Target, protein C10 from Lygus hesperus: MMSDPSIFTPETARAALNAILEALEQEDNAVKINEAKVGAGNDMLKVMQYVFPLIVQVEMDVIKKFGFTDTREGIIQFTQLIVSLEKEDDIVADLHSQVRGYYLPPVTISNDMGL

Starting binder, a nanobody: QVQLQESGGGLVQPGGSLRLSCAASGDGFDDLVEGWYRQSPGKQRELVATIFFLGEKWHVYSVKGRFTISRENAKNAWYLQMNSLKPEDTGVYYCHAYYDVDDESWGQGTQVTVSS

Folding the sequences together gives this model.
């Protein structure tokens, strides 16, 4: 388990994001997520209550394998590193956009990532 | 038990600005989503803006470009900066925190009145 995830490379970021996307597409997860998305429609209240928590749970389960804790702080640290790497790597940016697209499809998505 | 307290409401002229604050207090606070809602007399409460704990922000179309939600992690607080206010923005504004399917918190509300 890594004690300092600041040595997170674009190659590792791509691997982690691909693993997240693969996990989101696994049959059990995909069925639950699709049902939640259909039920939420265009209602952001329902997206934040029913869709977003499912995506976060999958991300937390996956990032453990890449040296992050499966905690609020761990996934915040992971996301901050991904956002910083987006500026250097178009593939990281594209993969992260695909993950975000599960719960934030509108054009108005903000890049302001607080801690 | 988490308690939310709004502040920063008031009376302002059209085109003016206000900054609403929501301060959270109580036991451990691991919310997933924080937000601001508003309610005009005779209407249902509507979501105005939300910030996900990963930092993504969403604003309802009618306030896009005029209102900005933000979060201050060190103070366990979030804000709604409201610029270019219009009479139709008048209402009671509530802060909201969502923790889990069965668990959420609401503030008591703060009045915002935009009047010429």
């Amino acid at each position: 388990m890594m004690s300092d995830p600041s040595i997170f490379t674009p190659e590792t970021a791509r691997a982690a994001l691909n693993a997240i996307l693969e996990a989101l597409e696994q049959e059990d997860n995909a069925v639950k997520i699709n049902e939640a998305k259909v039920g939420a429609g265009n209602d952001m209240l329902k997206v934040m209550q029913y869709v977003f928590p499912l995506i976060v749970q999958v991300e937390m389960d996956v990032i453990k394998k890449f040296g992050f804790t499966d905690t609020r702080e761990g996934i915040i640290q992971f996301t901050q590193l991904i956002v910083s790497l987006e500026k250097e790597d178009d593939i990281v940016a594209d993969l992260h956009s695909q993950v975000r697209g599960y719960y934030l499809p509108p054009v108005t998505i903000s890049n302001d990532m607080g801690l | 038990q988490v308690q939310l307290q709004e502040s920063g409401g008031g009376l302002v002229q059209p085109g003016g600005s206000l900054r609403l604050s929501c301060a959270a207090s109580g036991d451990g606070f691991d919310d997933l989503v924080e937000g601001w809602y508003r309610q005009s007399p005779g209407k249902q409460r509507e979501l105005v803006a939300t910030i996900f704990f990963l930092g993504e922000k969403w604003h309802v179309y009618s306030v896009k470009g005029r209102f900005t939600i933000s979060r201050e992690n060190a103070k366990n607080a979030w804000y709604l900066q409201m610029n270019s206010l219009k009479p139709e923005d008048t209402g009671v504004y509530y802060c909201h925190a969502y923790y889990d399917v069965d668990d959420e918190s609401w503030g008591q509300g703060t009045q915002v009145t935009v009047s010429s």

The site is a mostly helical surface where the target's greasy Met48, Phe52, Ile75 and Ile76 lie alongside its charged Arg72 and Arg100. The nanobody meets it mainly through its three binding loops, CDR1, CDR2 and CDR3. Numbering runs sequentially along each chain, without an antibody scheme. All structures and binding effects here come from computer models, not measurements.

Q: Does leucine in place of the binder's Val101 improve or worsen predicted binding?

A: It improves it. Valine in this CDR3 position only grazes target Gln49, while the longer leucine reaches target Tyr50, probably burying more greasy surface. The binder's Asp30 also gains a salt bridge to target Arg72. The mutation stays.

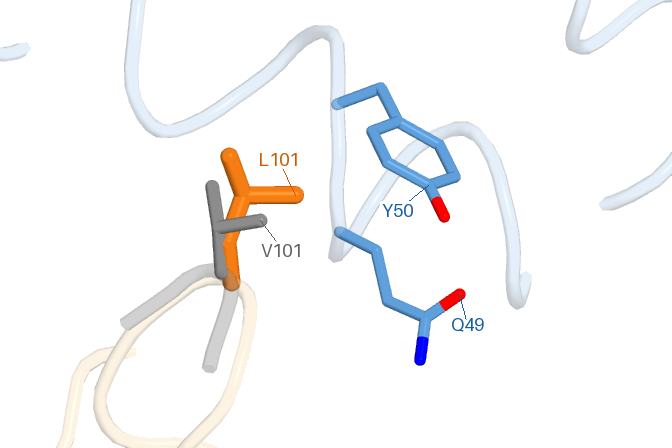
Leucine in place of Val101 near target Gln49 and Tyr50, with the old side chain gray, the new one orange and the target blue. Here and below, any dashes link polar atoms that lie close in one sampled model; some don't hold up in repeat predictions, and the text doesn't count them.

Q: Do leucine in place of Phe52 and arginine in place of Lys57 give the target a stronger predicted partner?

A: No, a far weaker one, with no reliable pose. In CDR2, the binder's Phe52 had touched target Met44, Met48, Phe52, Tyr103 and Leu104, while Lys57 had no steady partner. Neither mutation can be blamed individually, and both are dropped.

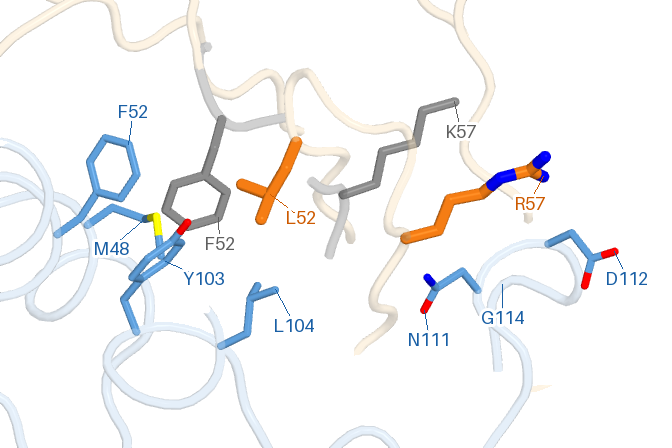
Leucine in place of Phe52 and arginine in place of Lys57, with target Met48, Phe52, Tyr103 and Leu104.

Q: Is tryptophan in place of both Asp31 and Tyr98 likely to strengthen binding?

A: No, it is predicted to weaken it greatly, and the model cannot place the binder with confidence. Asp31 in CDR1 had formed a salt bridge with target Arg72, and Tyr98 in CDR3 had rested against target Gln49. Lost charge or added bulk could be responsible. The variant is discarded.

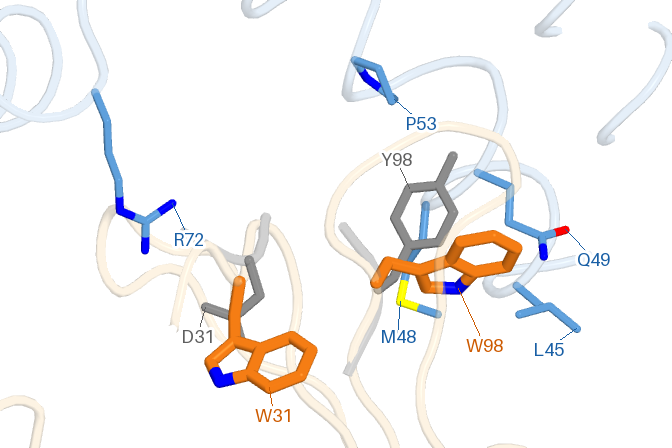
Tryptophans in place of Asp31 and Tyr98, laid onto the earlier pose near target Met48, Gln49 and Arg72.

Q: Do methionine in place of Val33 and tyrosine in place of Phe53 reduce the predicted hold on the target?

A: Yes, sharply, and no trustworthy pose emerges. Val33 in CDR1 had sat against target Met48 and Phe52, and Phe53 in CDR2 against target Phe52, Val56, Arg72, Ile75 and Ile76. Both replacements are larger and may crowd these mostly greasy spots. Neither is kept.

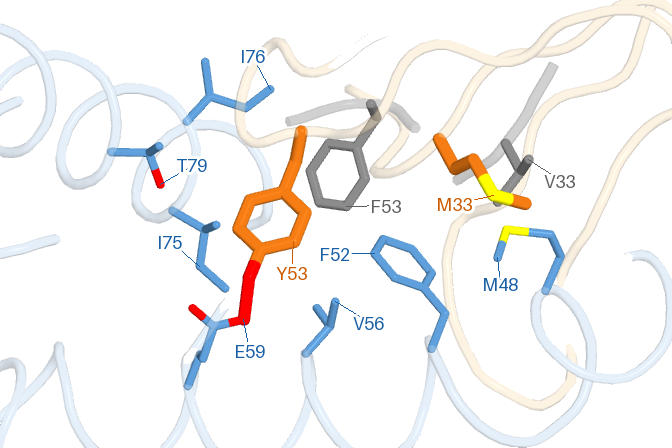
Methionine in place of Val33 and tyrosine in place of Phe53, with target Met48, Phe52, Val56 and Ile75.

Q: Is predicted binding lost with isoleucine in place of Thr50 and tyrosine in place of Phe53?

A: Yes, it declines, and the pose shifts. Threonine had lain against target Met48, which isoleucine only brushes. Tyrosine hydrogen-bonds to target Thr79 but lacks phenylalanine's contacts with target Phe52, Val56 and Arg72. The hydroxyl may suit this greasy patch poorly, though it is never tested alone. Both are dropped.

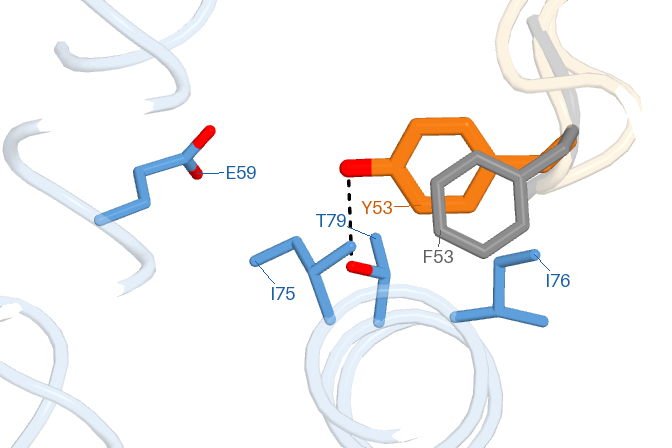
Tyrosine in place of Phe53 near target Ile75, Ile76 and Thr79, with the old binder laid onto the new pose.

Q: Is the binder predicted to be worse with tryptophan in place of Asp30 and asparagine in place of His59?

A: Yes, much worse, with no dependable pose. Asp30 in CDR1 had held target Arg72 through a salt bridge and a backbone hydrogen bond, while His59 in CDR2 had no lasting contact. Tryptophan may be too bulky here, but the pair leaves that uncertain. The variant is set aside.

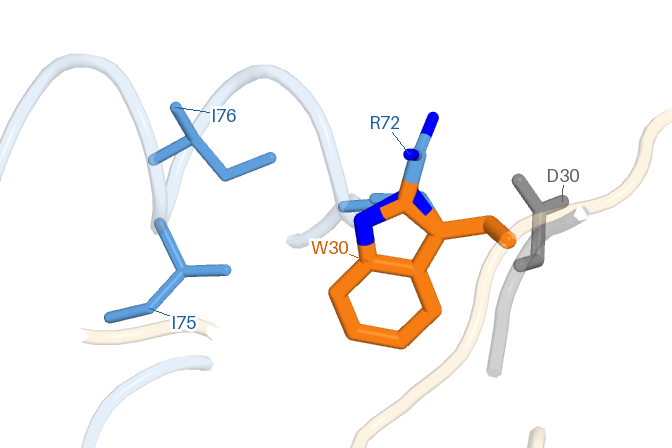
Tryptophan in place of Asp30, with target Arg72, Ile75 and Ile76.

Q: Does valine in place of Leu32 improve or worsen predicted binding?

A: It worsens it. Both side chains touch target Phe52 from CDR1, and nearby Asp30 loses its packing against target Arg72. The contacts explain little, though the shorter valine may fill the space less well. Leucine stays.

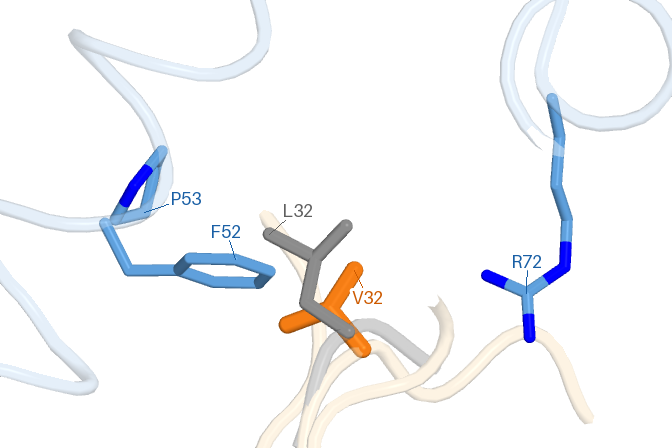
Valine in place of Leu32, with target Phe52, Pro53 and Arg72.

Q: Does the target get a stronger predicted partner with leucine in place of Asp30, glutamine in place of Leu54, alanine in place of Gly55 and tyrosine in place of Trp58?

A: Yes, a stronger one, in a shifted pose. Leu30 lies against target Glu73 and Ile76, removing a negative charge that sat near Glu73. In CDR2, Gln54 keeps only target Ile76 of leucine's partners, Ala55 reaches target Gln80 where glycine had no steady contact, and Tyr58 trades target Met44 for Leu104 while keeping Pro105.

The salt bridges from Asp30 and Asp31 to target Arg72 both disappear, so they seem dispensable in this pose. All four mutations carry forward and share the credit.

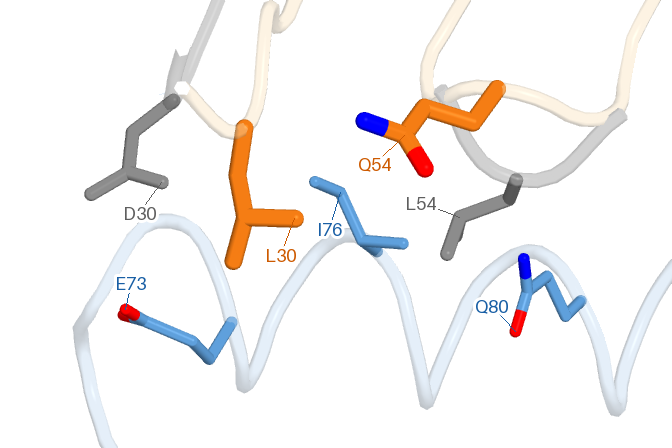
Leucine in place of Asp30 and glutamine in place of Leu54 near target Glu73, Ile76 and Gln80, with the old binder laid onto the new pose.

Q: Is tryptophan in place of Phe53 likely to strengthen binding?

A: No, it is probably neutral. Tryptophan keeps target Phe52, Val56, Ile75 and Thr79, loses Ile76, and adds a backbone hydrogen bond with Gln80. The larger ring seems to fit without adding anything overall, so phenylalanine stays.

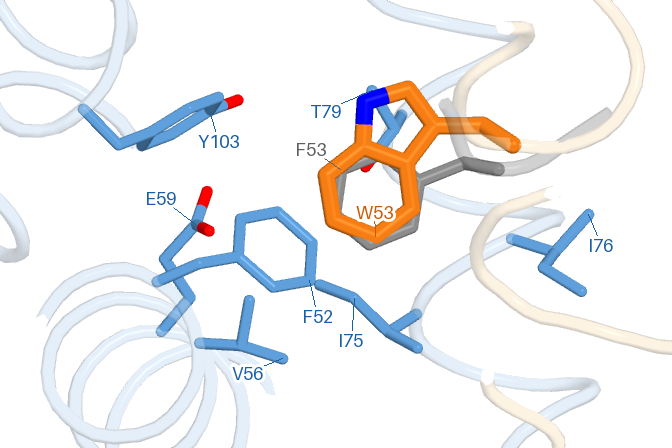
Tryptophan in place of Phe53, with target Phe52, Val56, Ile75 and Thr79.

Q: Does phenylalanine in place of Tyr98 reduce the predicted hold?

A: No, the hold becomes far firmer. Tyrosine had touched target Phe52 and Pro53, whereas phenylalanine settles against Met48, Gln49 and Pro53. The binder's Leu32 also gains target Val56, Ile75 and Ile76. Only a hydroxyl is removed, which suggests that this polar group was costly to bury or kept the ring from seating well. The mutation is kept.

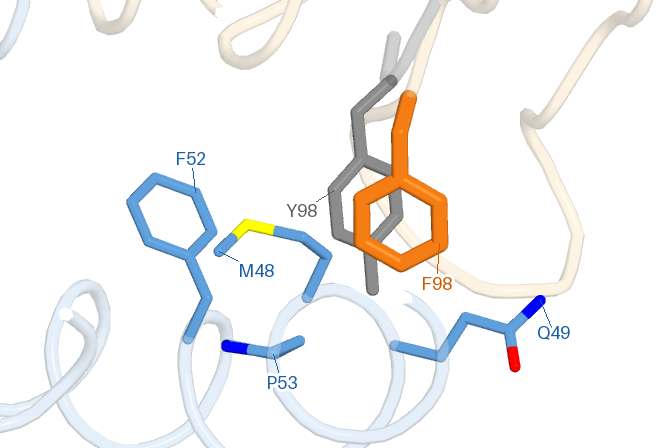
Phenylalanine in place of Tyr98, with target Met48, Gln49, Phe52 and Pro53.

Q: Is predicted binding lost with valine in place of Leu30, glycine in place of Tyr58, arginine in place of Phe98 and aspartate in place of Glu104?

A: Yes, it declines, and the pose moves. Val30 no longer reaches target Ile76, Gly58 gives up target Leu104 and Pro105, and Asp104 in CDR3 loses the hydrogen bond to target Gln49. Arg98 bonds to the backbone of target Met48 but brings charge to a greasy spot. Any of these could contribute, and none is kept.

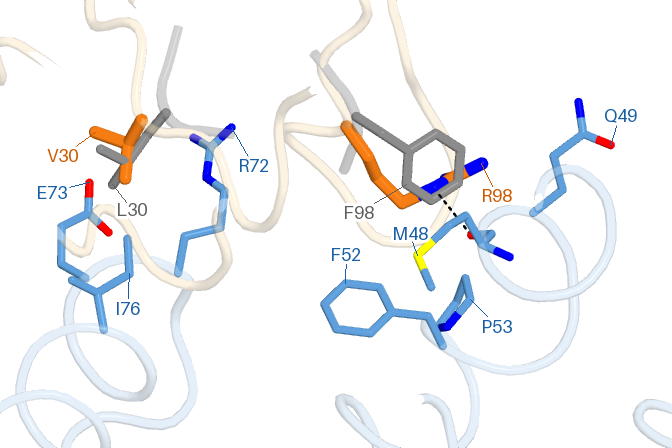
Arginine in place of Phe98 and valine in place of Leu30, with target Met48, Pro53, Arg72 and Glu73.

Q: Is the binder predicted to be worse with leucine in place of both Phe52 and Phe53?

A: No, it is predicted to bind better, and this becomes the best design so far. Leu52 keeps target Phe52 and Tyr103 but loses Met48 and Leu104, while Leu53 keeps all its predecessor's partners except target Val56. The binder's Ala55 gains target Thr79, and Glu56 gains packing against target Tyr103, so smaller side chains may let CDR2 settle closer. Leu52 fared badly alongside Arg57 in an earlier design, so its context appears to matter.

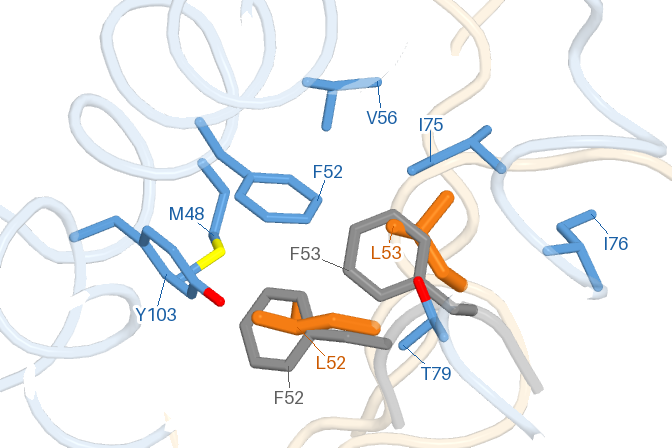
Leucines in place of Phe52 and Phe53, with target Phe52, Ile75, Ile76 and Tyr103.

Q: Do phenylalanine in place of Leu53 and tryptophan in place of Glu56 improve or worsen predicted binding?

A: They worsen it. Phe53 trades target Ile76 for Val56. Trp56 lies against target Val83, Arg100 and Leu104, but forfeits glutamate's salt bridge to Arg100 and hydrogen bond to Tyr103. That loss is a plausible cause, though the restored phenylalanine may contribute. Both are dropped.

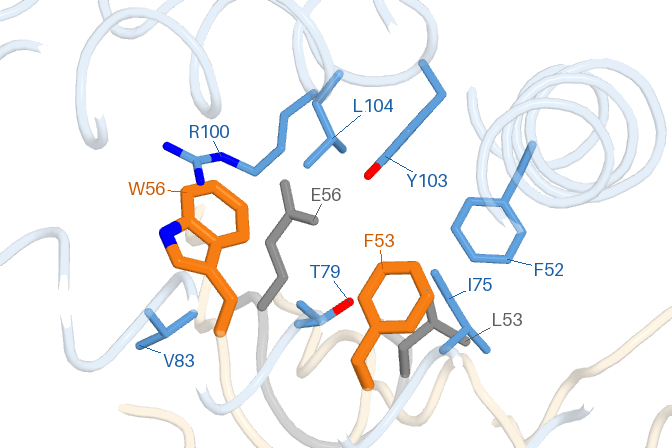
Phenylalanine in place of Leu53 and tryptophan in place of Glu56, with target Phe52, Ile75, Arg100 and Tyr103.

Q: Does tyrosine in place of Leu32 give the target a stronger predicted partner?

A: No, an equivalent one. Tyrosine keeps target Val56 and Arg72, exchanging Phe52 and Pro53 for Ile75. The binder's Asp31 regains its salt bridge to target Arg72 as Leu30 loses its contacts with that residue. The trades seem to cancel, and leucine remains.

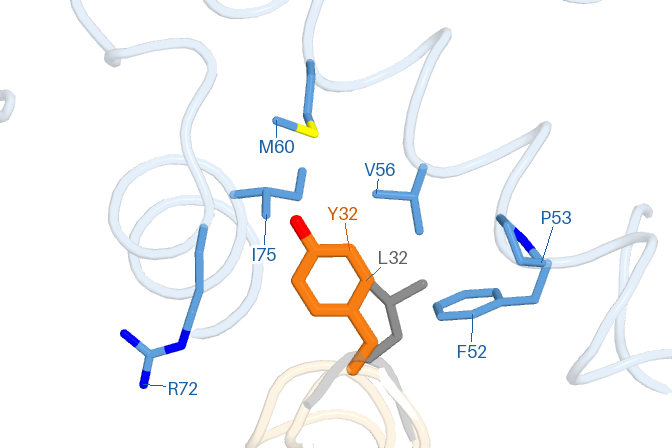
Tyrosine in place of Leu32, with target Phe52, Pro53, Val56, Arg72 and Ile75.

Q: Is isoleucine in place of Leu52 likely to strengthen binding?

A: No, it is probably neutral. Isoleucine adds target Met48 and Leu104 to Phe52 and Tyr103, but the binder's Leu30 loses target Glu73 and Ile76. Either branched, greasy shape appears to serve, and leucine is retained.

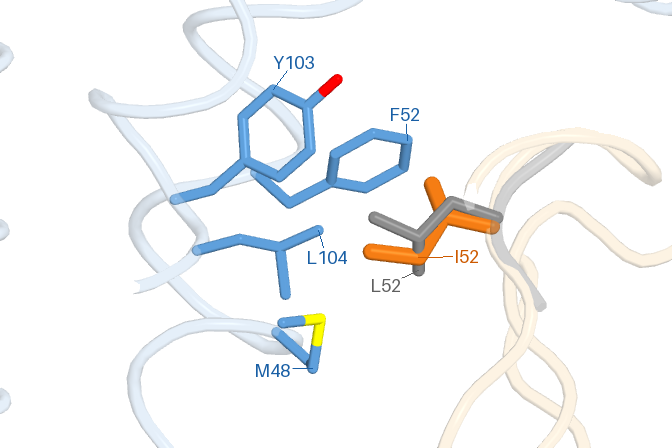
Isoleucine in place of Leu52, with target Met48, Phe52, Tyr103 and Leu104.

Q: Does glutamine in place of Glu104 reduce the predicted hold?

A: No, it is essentially unaffected. Both side chains hydrogen-bond to target Gln49, suggesting that the charge is unnecessary here. Glutamate stays.

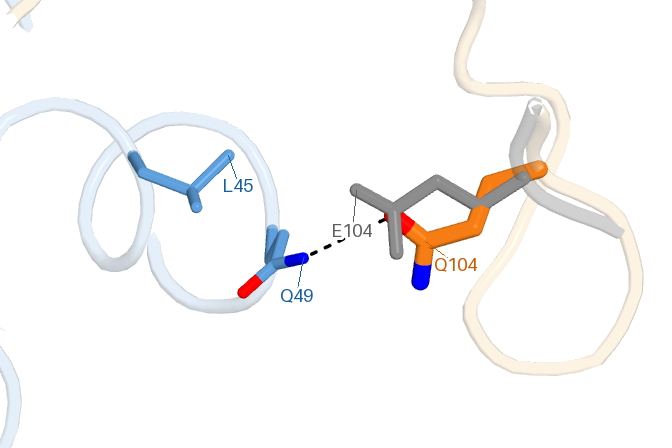
Glutamine in place of Glu104, with target Leu45 and Gln49.

Q: Is predicted binding lost with serine in place of Phe29, isoleucine in place of Glu56, phenylalanine in place of Tyr99 and asparagine in place of Asp103?

A: Yes, it declines. Ile56 touches target Thr79, His96 and Arg100 but cannot make glutamate's salt bridge or hydrogen bond. In CDR3, Phe99 only skims target Arg72, where Tyr99 had packed and made a backbone hydrogen bond. Ser29 in CDR1 gains contact with that arginine, and position 103 has no steady partner either way. The cause is not isolated, and the variant is discarded.

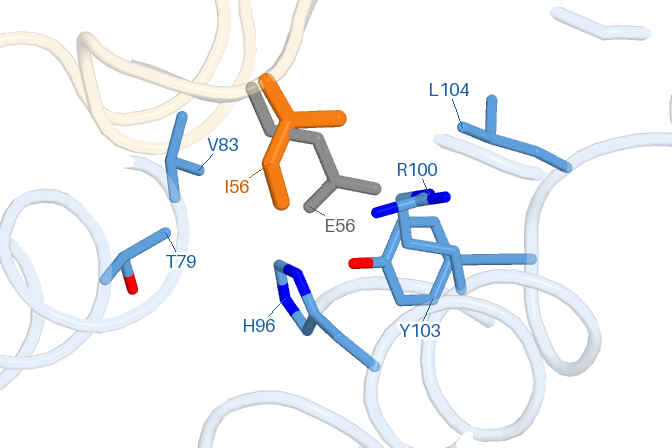
Isoleucine in place of Glu56, with target Thr79, His96, Arg100 and Tyr103.

The best design overall carries the mutations to Leu30, Leu52, Leu53, Gln54, Ala55, Tyr58, Phe98 and Leu101. It is predicted to bind far better than the start, with a confidently modelled interface.

Final binder: QVQLQESGGGLVQPGGSLRLSCAASGDGFLDLVEGWYRQSPGKQRELVATILLQAEKYHVYSVKGRFTISRENAKNAWYLQMNSLKPEDTGVYYCHAFYDLDDESWGQGTQVTVSS

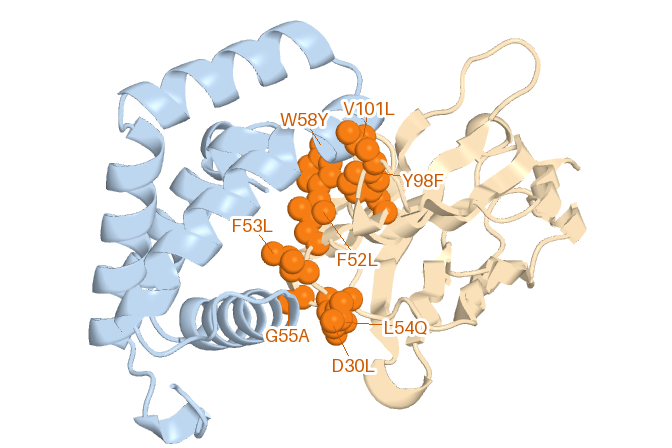
The whole final complex, with the target pale blue, the binder pale orange and the side chains that differ from the start as orange spheres.

The predictions favor greasy side chains over the target's Phe52, Ile75 and Ile76, supplied by binder positions 30, 32, 52 and 53. Leucine serves at all four, and the larger residues tried alone at 32 and 53 add nothing. The clearest individual gains come from phenylalanine at binder position 98, beside target Gln49, and leucine at 101, against target Tyr50.

Around that core, the predictions favor glutamate at binder position 56 for target Arg100 and Tyr103, and tyrosines at 58 for target Leu104 and Pro105 and at 99 for target Arg72, though these are only changed in combinations. Either glutamate or glutamine at 104 can bond to target Gln49.

They argue against a hydroxyl on the ring at binder position 98 and against shortening Leu32 to valine. More tentatively, they disfavor tryptophan at 30, 31 or 98, arginine at 98, tyrosine at 53, and exchanging Glu56 for a greasy side chain.